# Side-chain substitutions in a minibinder against the autoproteolytic subunit of DNA polymerase V

A protein surface that mixes nonpolar side chains with charged groups and exposed backbone poses a double problem: a binder must cover the greasy parts without burying polar atoms unpaired. Such a surface is found among the strands and loops of this target, the autoproteolytic subunit of bacterial translesion error-prone DNA polymerase V. All structures and effects described here come from computational prediction, not from measurement.

Target sequence: MYSESIQDIYQPHHKNALSSENQHPVSSGFPSPADNYTEQTLDLNQQLIRHPSSSFLMRVQGDSMDNAGIHDGDLLVVDRAIQPEPGKVVIAAINGDLTVKRLTLYQGQFWLTPENPRYRPVPLNEFNDSFVWGVVVHVIHSL

Starting binder sequence: MPMTKKELIRMAEIIEERMEKNREEFEREKKKGGSSEIWALFQARNNEKMYEWLLKELEKLKQ

Co-folded model of the target and the binder:
């Protein structure tokens, strides 16, 4: 059975609101397609990282989430300011090691559930050394 | 790459704030029972475990 882990953890750059990119305020009325074609730019850090001080980039190692479209080598955007809820993909600590799982609720018990039948769910209870470390909000998969 | 002391302290501040909110929410949801109470208890316990983990990581940095 493959060992799973998070390989690398990065903190994204903190960009101040003083980016040199032009901001074109939406004028009164409805925007038109022509407004969308002009000097509008997209900053990927601002697009993907809503809470920079609580967000982390993490490299996936292993295949426990393959059926959710999260593969070995993928980069995850993780936000620790978001409270975990059932159904979310999360970074979990299991015996001190970070891994990626889906948080599920079944019959009053929370579980760290893999998206791969080769792996078994781990219960979240007071007897396991496990907890949700953060919530995954984006997956960046290289082709 | 291990987390820096600054990152760990920031995370501890976030968790402390969340624990206070969860304590208040748990007291409110306790009256409702059922799934609302289960969810509130999970959040409170999870935040406590995260805080304990953070304190352990900070202790490692004192070495």

The starting design is a 63-residue helical minibinder with no reliably predicted pose on the target. Each variant is built on the running best and compared with it. Substitutions are always in the binder, and target residues are labelled as such.

## Arg18→Ser, Gln43→Leu, Arg45→Tyr and Lys49→Glu

Should Arg18→Ser, Gln43→Leu, Arg45→Tyr and Lys49→Glu be made, recognition of the target is predicted to deteriorate. Position 18 lies in helix 1 and the others in helix 2. The set removes three positive charges and adds a negative one, but without a dependable pose the decline cannot be traced to contacts.

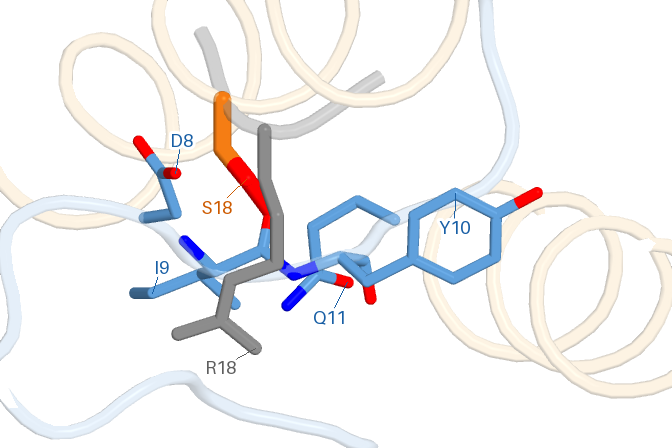
Arg18→Ser near target Asp8, Ile9, Tyr10 and Gln11, with the old binder laid onto the new pose; in all close-ups the old side chain is gray, the new one orange and the target's residues blue. Throughout, dashed lines are the polar contacts of just the one model drawn; some don't hold up in repeat predictions, and the text doesn't count them.

## Glu7→Gln, Ile14→Thr, Ile38→Tyr and Trp53→Ile

After Glu7→Gln and Ile14→Thr in helix 1, with Ile38→Tyr and Trp53→Ile in helix 2, the predicted affinity is lower. Helix 2 gains one aromatic ring and loses another. The pose remains uncertain, and no single substitution can be blamed.

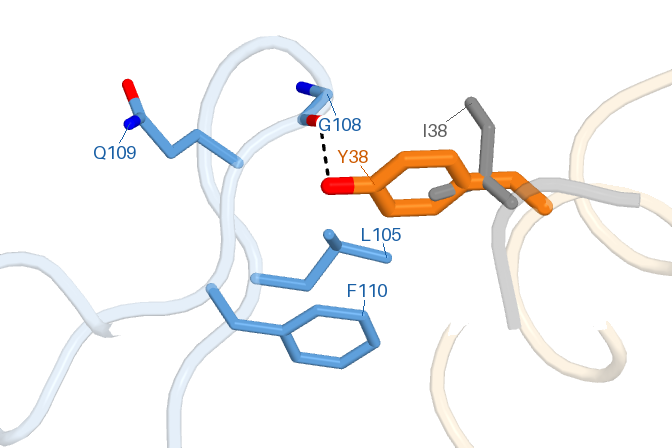
Ile38→Tyr with target Leu105, Gly108, Gln109 and Phe110.

## Met3→Thr, Glu7→Asn and Asn46→Trp

If Met3→Thr, Glu7→Asn and Asn46→Trp are engineered into this binder, the target is expected to find it a looser partner. Side chains shorten in the N-terminal loop and helix 1, while helix 2 acquires a bulky indole. No trustworthy interface emerges to explain the result.

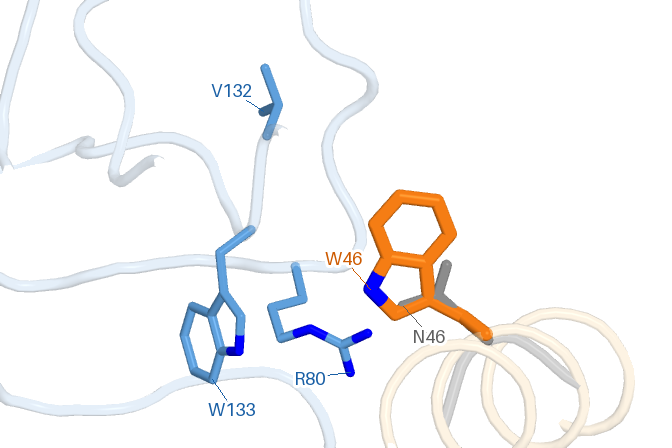
Asn46→Trp with target Arg80, Val132 and Trp133, the old binder laid onto the new pose.

## Arg10→Phe, Met11→Leu, Arg18→Leu and Phe42→Leu

The variant with Arg10→Phe, Met11→Leu, Arg18→Leu and Phe42→Leu is predicted to bind more weakly than the running best. Helix 1 becomes much more hydrophobic and helix 2 loses a ring, yet the binder still finds no definite placement.

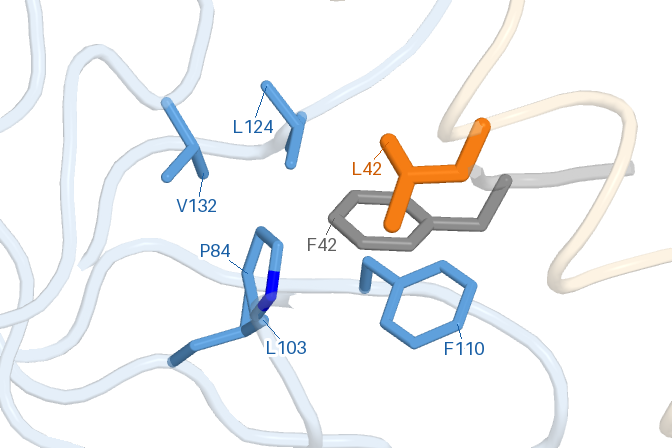
Phe42→Leu with target Pro84, Leu103, Phe110, Leu124 and Val132.

## Arg45→Met

Binding is modelled for Arg45→Met, which neither helps nor hurts appreciably. This helix 2 side chain stays long and flexible but loses its charge. With the pose unresolved, the tie says little about what the position needs, and arginine stays.

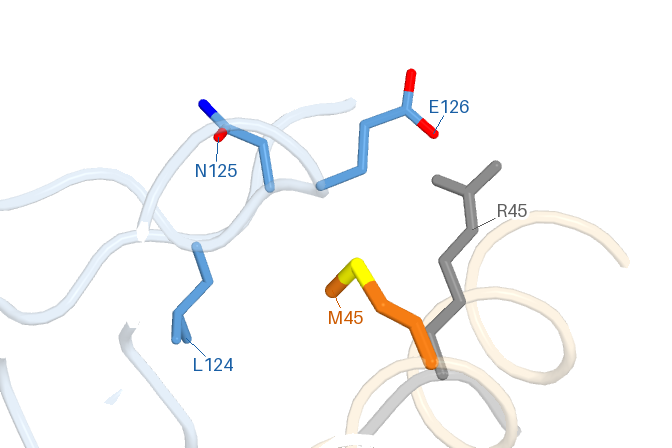
Arg45→Met with target Leu124, Asn125 and Glu126.

## Ile14→Val

The predicted affinity conferred by Ile14→Val roughly equals that of the running best. Removing one carbon from this branched helix 1 side chain leaves the pose undetermined, and the substitution is not kept.

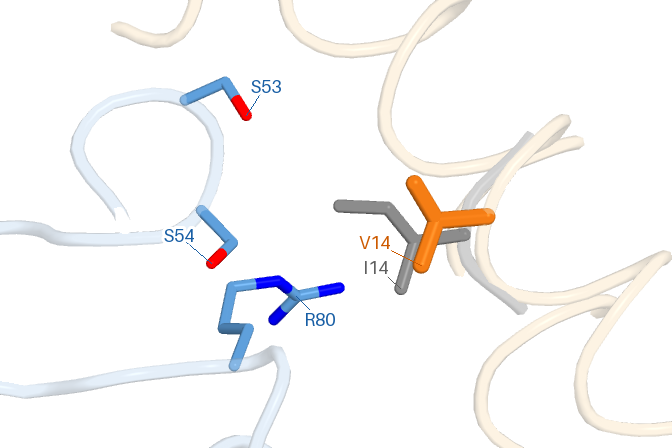
Ile14→Val with target Ser53, Ser54 and Arg80.

## Met3→Leu, Arg18→Tyr, Trp39→Phe and Asn46→Ile

Should Met3→Leu, Arg18→Tyr, Trp39→Phe and Asn46→Ile be combined, predicted recognition will deteriorate. The set spans the N-terminal loop and both helices, replacing two polar side chains with more hydrophobic ones. There are no reliable contacts to interpret, and the starting design remains the running best.

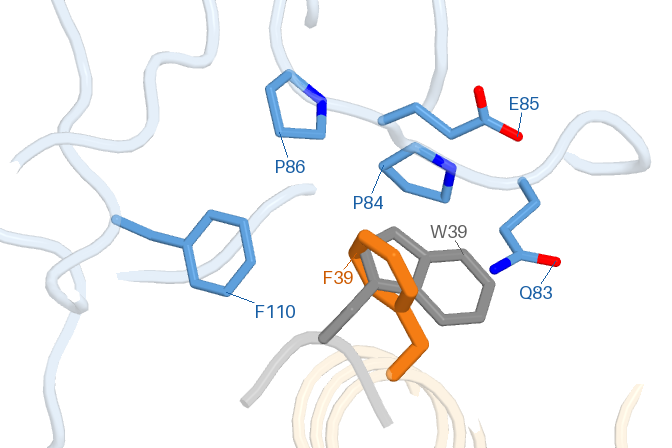
Trp39→Phe with target Gln83, Pro84, Glu85, Pro86 and Phe110.

## Met11→Gln

After Met11→Gln, the predicted affinity is far higher. The binder now adopts a credible pose, in which Gln11 of helix 1 rests against target Phe56 and hydrogen-bonds to target Arg80. Glutamine has about the reach of methionine, but its amide is a better partner for a guanidinium group. That bond may help settle the pose in this background, although no earlier interface is available for comparison. This variant becomes the running best.

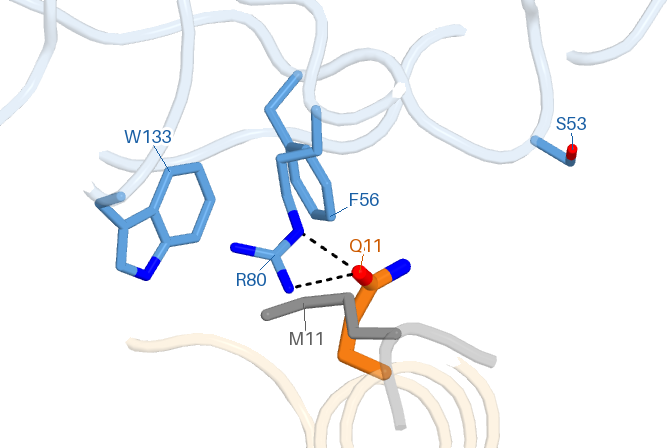
Met11→Gln with target Ser53, Phe56, Arg80 and Trp133.

## Trp39→Tyr

If Trp39→Tyr is engineered into helix 2, the target is expected to find the binder a tighter partner. The indole lies against target Pro84, Glu85, Pro86 and Phe110; the phenol keeps the last two and adds target Leu105. Elsewhere, binder Lys49 exchanges a salt bridge with target Asp129 for a hydrogen bond to the backbone of target Asn125. Tyrosine may simply fit this proline-bordered patch better. It is carried forward.

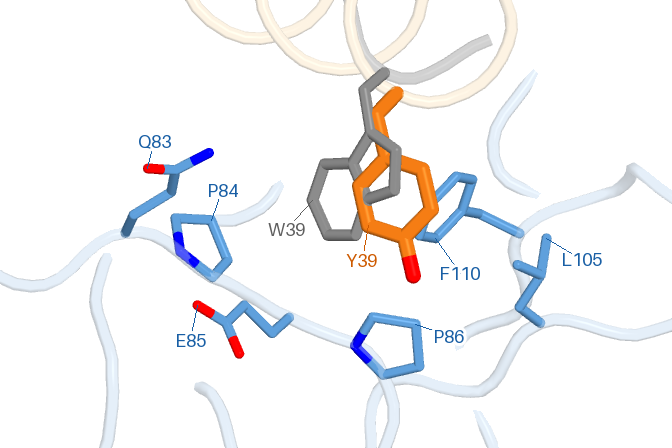
Trp39→Tyr with target Gln83, Pro84, Glu85, Pro86, Leu105 and Phe110.

## Ile14→Gln

The Ile14→Gln variant is predicted to show weaker binding than the running best. Isoleucine makes no lasting target contact, and glutamine only grazes target Ser53 and Ser54. Binder Phe42 meanwhile shifts from target Val132 to target Leu124. The amide finds no hydrogen bond in this background, but these small changes do not clearly explain the loss. Isoleucine is retained.

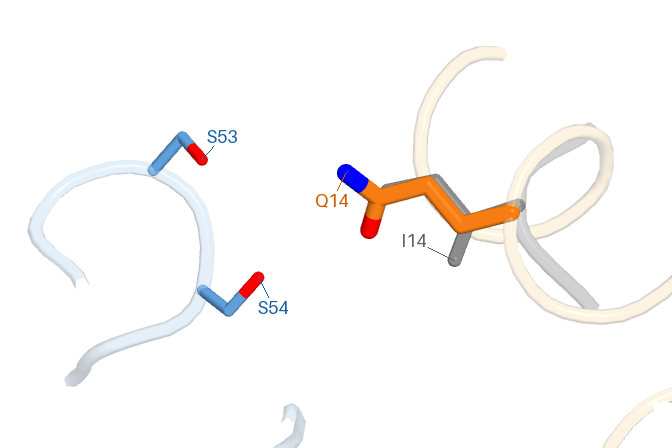
Ile14→Gln with target Ser53 and Ser54.

## Tyr39→Val, Phe42→Thr and Gln43→Tyr

Binding is modelled for Tyr39→Val, Phe42→Thr and Gln43→Tyr, which together hurt it severely. The pose is no longer reliable. In the running best, Tyr39 and Phe42 jointly cover target Pro84, Pro86, Leu103, Leu105, Phe110 and Val132, whereas Gln43 only brushes target Gln83 and Pro84. Small β-branched residues probably cover this nonpolar patch poorly and may also weaken helix 2, though the three effects cannot be separated.

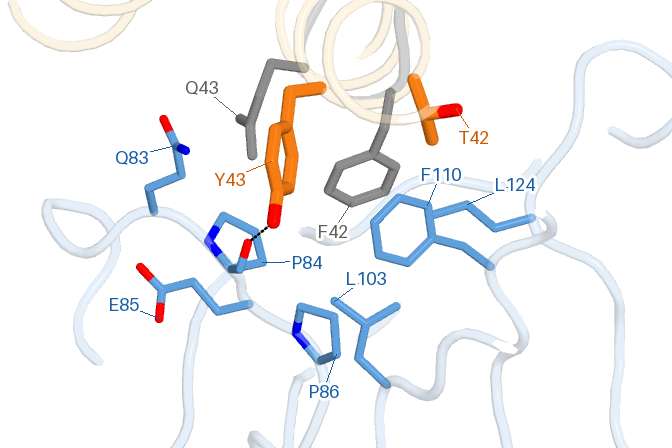
Phe42→Thr and Gln43→Tyr with target Gln83, Pro84, Glu85, Pro86, Leu103, Phe110 and Leu124.

## Pro2→Met, Met3→Phe, Ile15→Thr and Ile38→His

The predicted affinity conferred by Pro2→Met, Met3→Phe, Ile15→Thr and Ile38→His exceeds that of the running best. In the N-terminal loop, position 2 has no persistent contact either way, while Phe3 keeps methionine's contacts with target Phe56 and Trp133 and adds target Ile9 and Leu98. In helix 1, Thr15 turns a glancing contact with target Arg80 into a hydrogen bond. In helix 2, His38 stays against target Phe110 and now hydrogen-bonds to the backbone of target Gly108.

Binder Tyr39 also leaves target Pro86 and Leu105 and bonds to the backbone of target Pro84, while binder Arg18 comes close to the like charge of target Arg80. Broader packing and new hydrogen bonds plausibly outweigh that repulsion. All four substitutions are kept, with none credited individually.

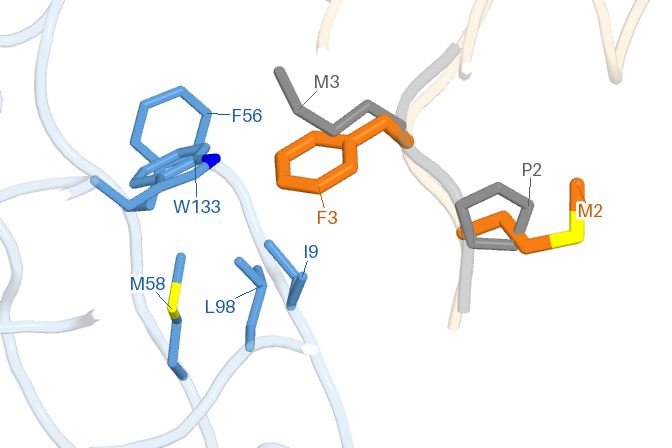
Met3→Phe and Pro2→Met with target Ile9, Phe56, Met58, Leu98 and Trp133.

## Arg10→Lys, Arg18→Met, Phe42→Leu and Trp53→Gln

Should Arg10→Lys, Arg18→Met, Phe42→Leu and Trp53→Gln be made, recognition is predicted to deteriorate sharply. Position 10 skims target Ser53 either way. Met18 trades a backbone hydrogen bond and charge repulsion at target Arg80 for packing against target Arg80, Ala81 and Gln83. Leu42 keeps target Phe110 but loses target Pro84 and Leu103. Gln53 keeps only target Phe131, giving up tryptophan's packing against target Gly96, Leu98 and Trp133 and its bond to the Gly96 backbone. The loss of two large rings is the likeliest cause, though neither is tested alone.

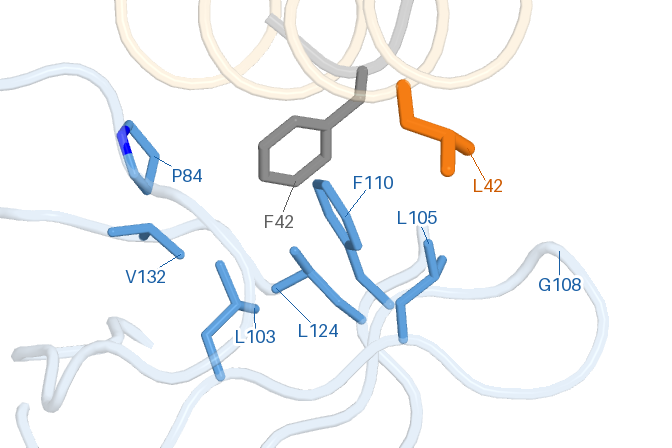
Phe42→Leu with target Pro84, Leu103, Leu105, Gly108, Phe110, Leu124 and Val132.

## Ile14→Val

After Ile14→Val in the present background, the predicted affinity is about the same. Isoleucine's faint contacts with target Ser53, Ser54 and Arg80 disappear, while binder Arg10 gains packing and a backbone hydrogen bond at target Ser53. Neither aliphatic residue appears to contribute much here, and isoleucine stays.

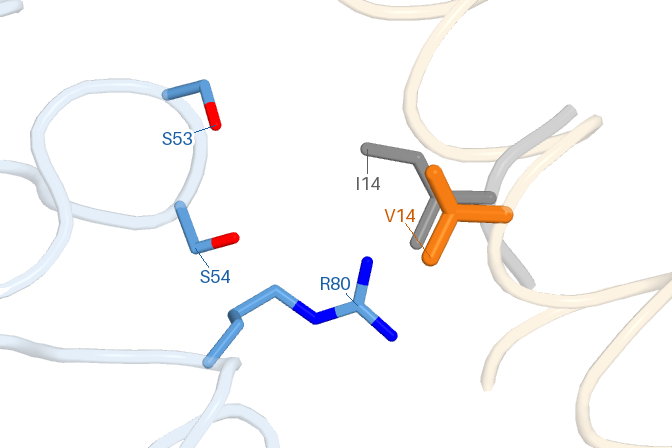
Ile14→Val with target Ser53, Ser54 and Arg80.

## Tyr39→His

If Tyr39→His is introduced, the target is expected to find the binder a looser partner. Histidine hydrogen-bonds to target Gln83 instead of the backbone of target Pro84. Binder Gln43 takes over that backbone bond and packs against target Gln83. Since the lost bond is replaced, the contacts do not readily explain the decline; tyrosine's size and reach may suit the site better. It remains in place.

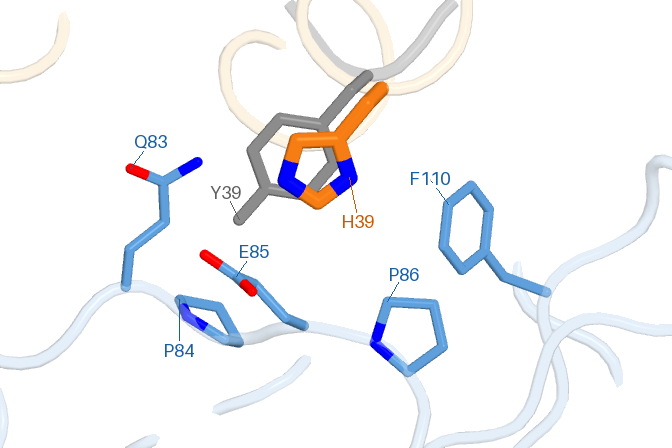
Tyr39→His with target Gln83, Pro84, Glu85, Pro86 and Phe110.

## Gln11→Met

The Gln11→Met variant is predicted to bind on par with the running best. Glutamine's hydrogen bonds to target Arg80 and the backbone of target Ser53 give way to methionine packing against target Arg80 and Trp133, with target Phe56 contacted by both. Binder Thr15 loses its bond to target Arg80, but binder Arg18 moves away from that charge. Glutamine, so influential earlier, thus seems dispensable once the rest of the interface has developed. The running best keeps it.

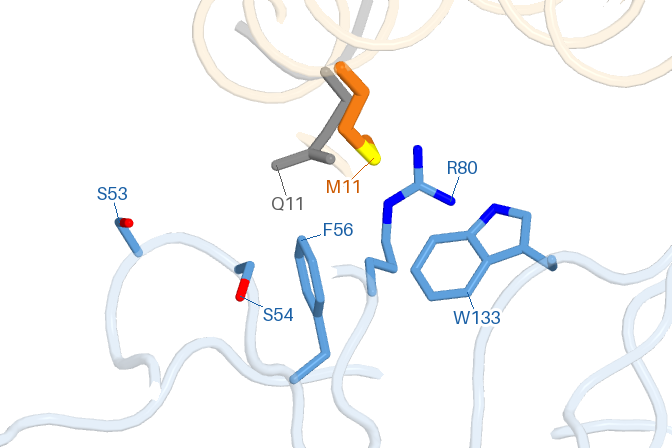
Gln11→Met with target Ser53, Ser54, Phe56, Arg80 and Trp133.

## Ile14→Gln, Gln43→Leu and Met50→Ala

Binding is modelled for Ile14→Gln, Gln43→Leu and Met50→Ala, which together help it. Where isoleucine made only faint contact, Gln14 hydrogen-bonds to target Ser53 and Ser54, including the Ser53 backbone. Leu43 packs against target Gln83 and Pro84, whereas glutamine merely brushed the former. Ala50, also in helix 2, keeps target Phe131 but releases target Arg80 and Trp133. Binder Tyr39 gains packing and a hydrogen bond at target Gln83.

Ile14→Gln was unfavorable alone in an earlier background, so its value may depend on whether its surroundings let the amide reach the serines. The gain belongs to the set, and all three are carried forward.

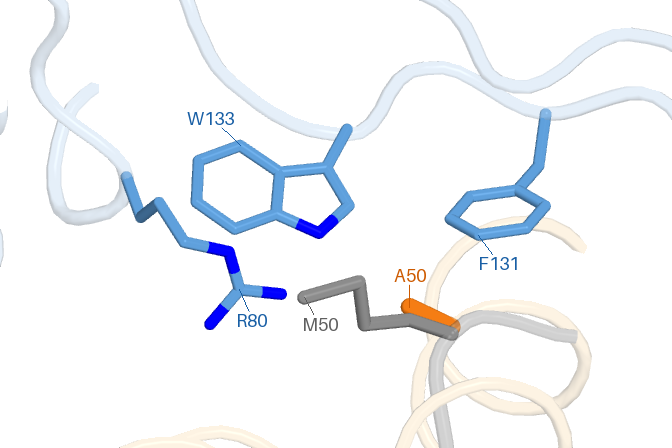
Met50→Ala with target Arg80, Phe131 and Trp133.

## Arg10→Gln, Tyr39→Glu, Leu43→Gly and Lys49→Gln

The predicted affinity conferred by Arg10→Gln, Tyr39→Glu, Leu43→Gly and Lys49→Gln trails that of the running best by a wide margin. Position 10 exchanges packing against target Ser53 for a hydrogen bond to target Gln11. Glu39 and Gly43 make no lasting contact, abandoning their predecessors' hold on target Gln83, Pro84 and Phe110. Lys49 bonds to the backbone of target Asn125, Asn128 and Ser130, but Gln49 keeps only the last of these bonds. These losses, perhaps compounded by glycine's poor helix propensity, probably act together. The set is discarded.

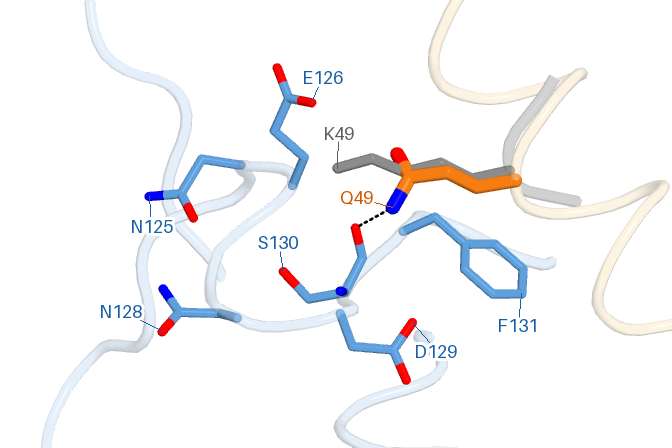
Lys49→Gln with target Asn125, Glu126, Asn128, Asp129, Ser130 and Phe131.

## What the target asks of a binder

The best design overall carries Pro2→Met, Met3→Phe, Met11→Gln, Ile14→Gln, Ile15→Thr, Ile38→His, Trp39→Tyr, Gln43→Leu and Met50→Ala. It has a confidently modelled interface and is predicted to bind far better than the starting design.

Final binder sequence: MMFTKKELIRQAEQTEERMEKNREEFEREKKKGGSSEHYALFLARNNEKAYEWLLKELEKLKQ

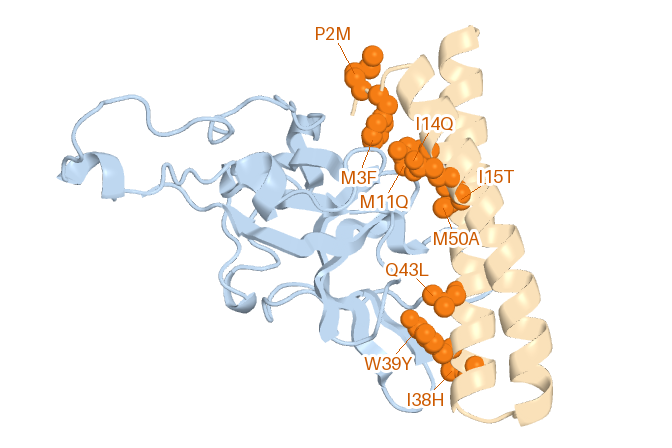
The final complex, with the target pale blue, the binder pale orange and side chains that differ from the start as orange spheres.

The predictions favor large nonpolar side chains over two patches. Binder Phe3 and Trp53 cover the region around target Phe56, Leu98, Phe131 and Trp133. Binder Tyr39, Phe42 and Leu43 cover the region around target Pro84, Leu103, Phe110 and Leu124. Position 39 has the most direct evidence, with tyrosine preferred to both tryptophan and histidine.

Around these patches, the favored design supplies hydrogen-bonding groups. Binder Gln11, Gln14 and Thr15 engage target Ser53, Ser54 and Arg80, although methionine serves about as well at position 11 in a developed interface. Binder His38 and Asn46 bond to the backbone of target Gly108 and Val132, respectively. Binder Lys49 reaches the backbone of the target loop from Asn125 to Ser130, and binder Arg45 forms a salt bridge with target Glu126. Most of these roles are inferred from contacts and grouped substitutions.

The predictions disfavor sets that shrink the aromatics at binder positions 39, 42 and 53, or that strip away the contacts of Tyr39, Leu43 and Lys49 together. They also give no support to adding hydrophobicity indiscriminately, or to assuming that a substitution behaves alike in every background.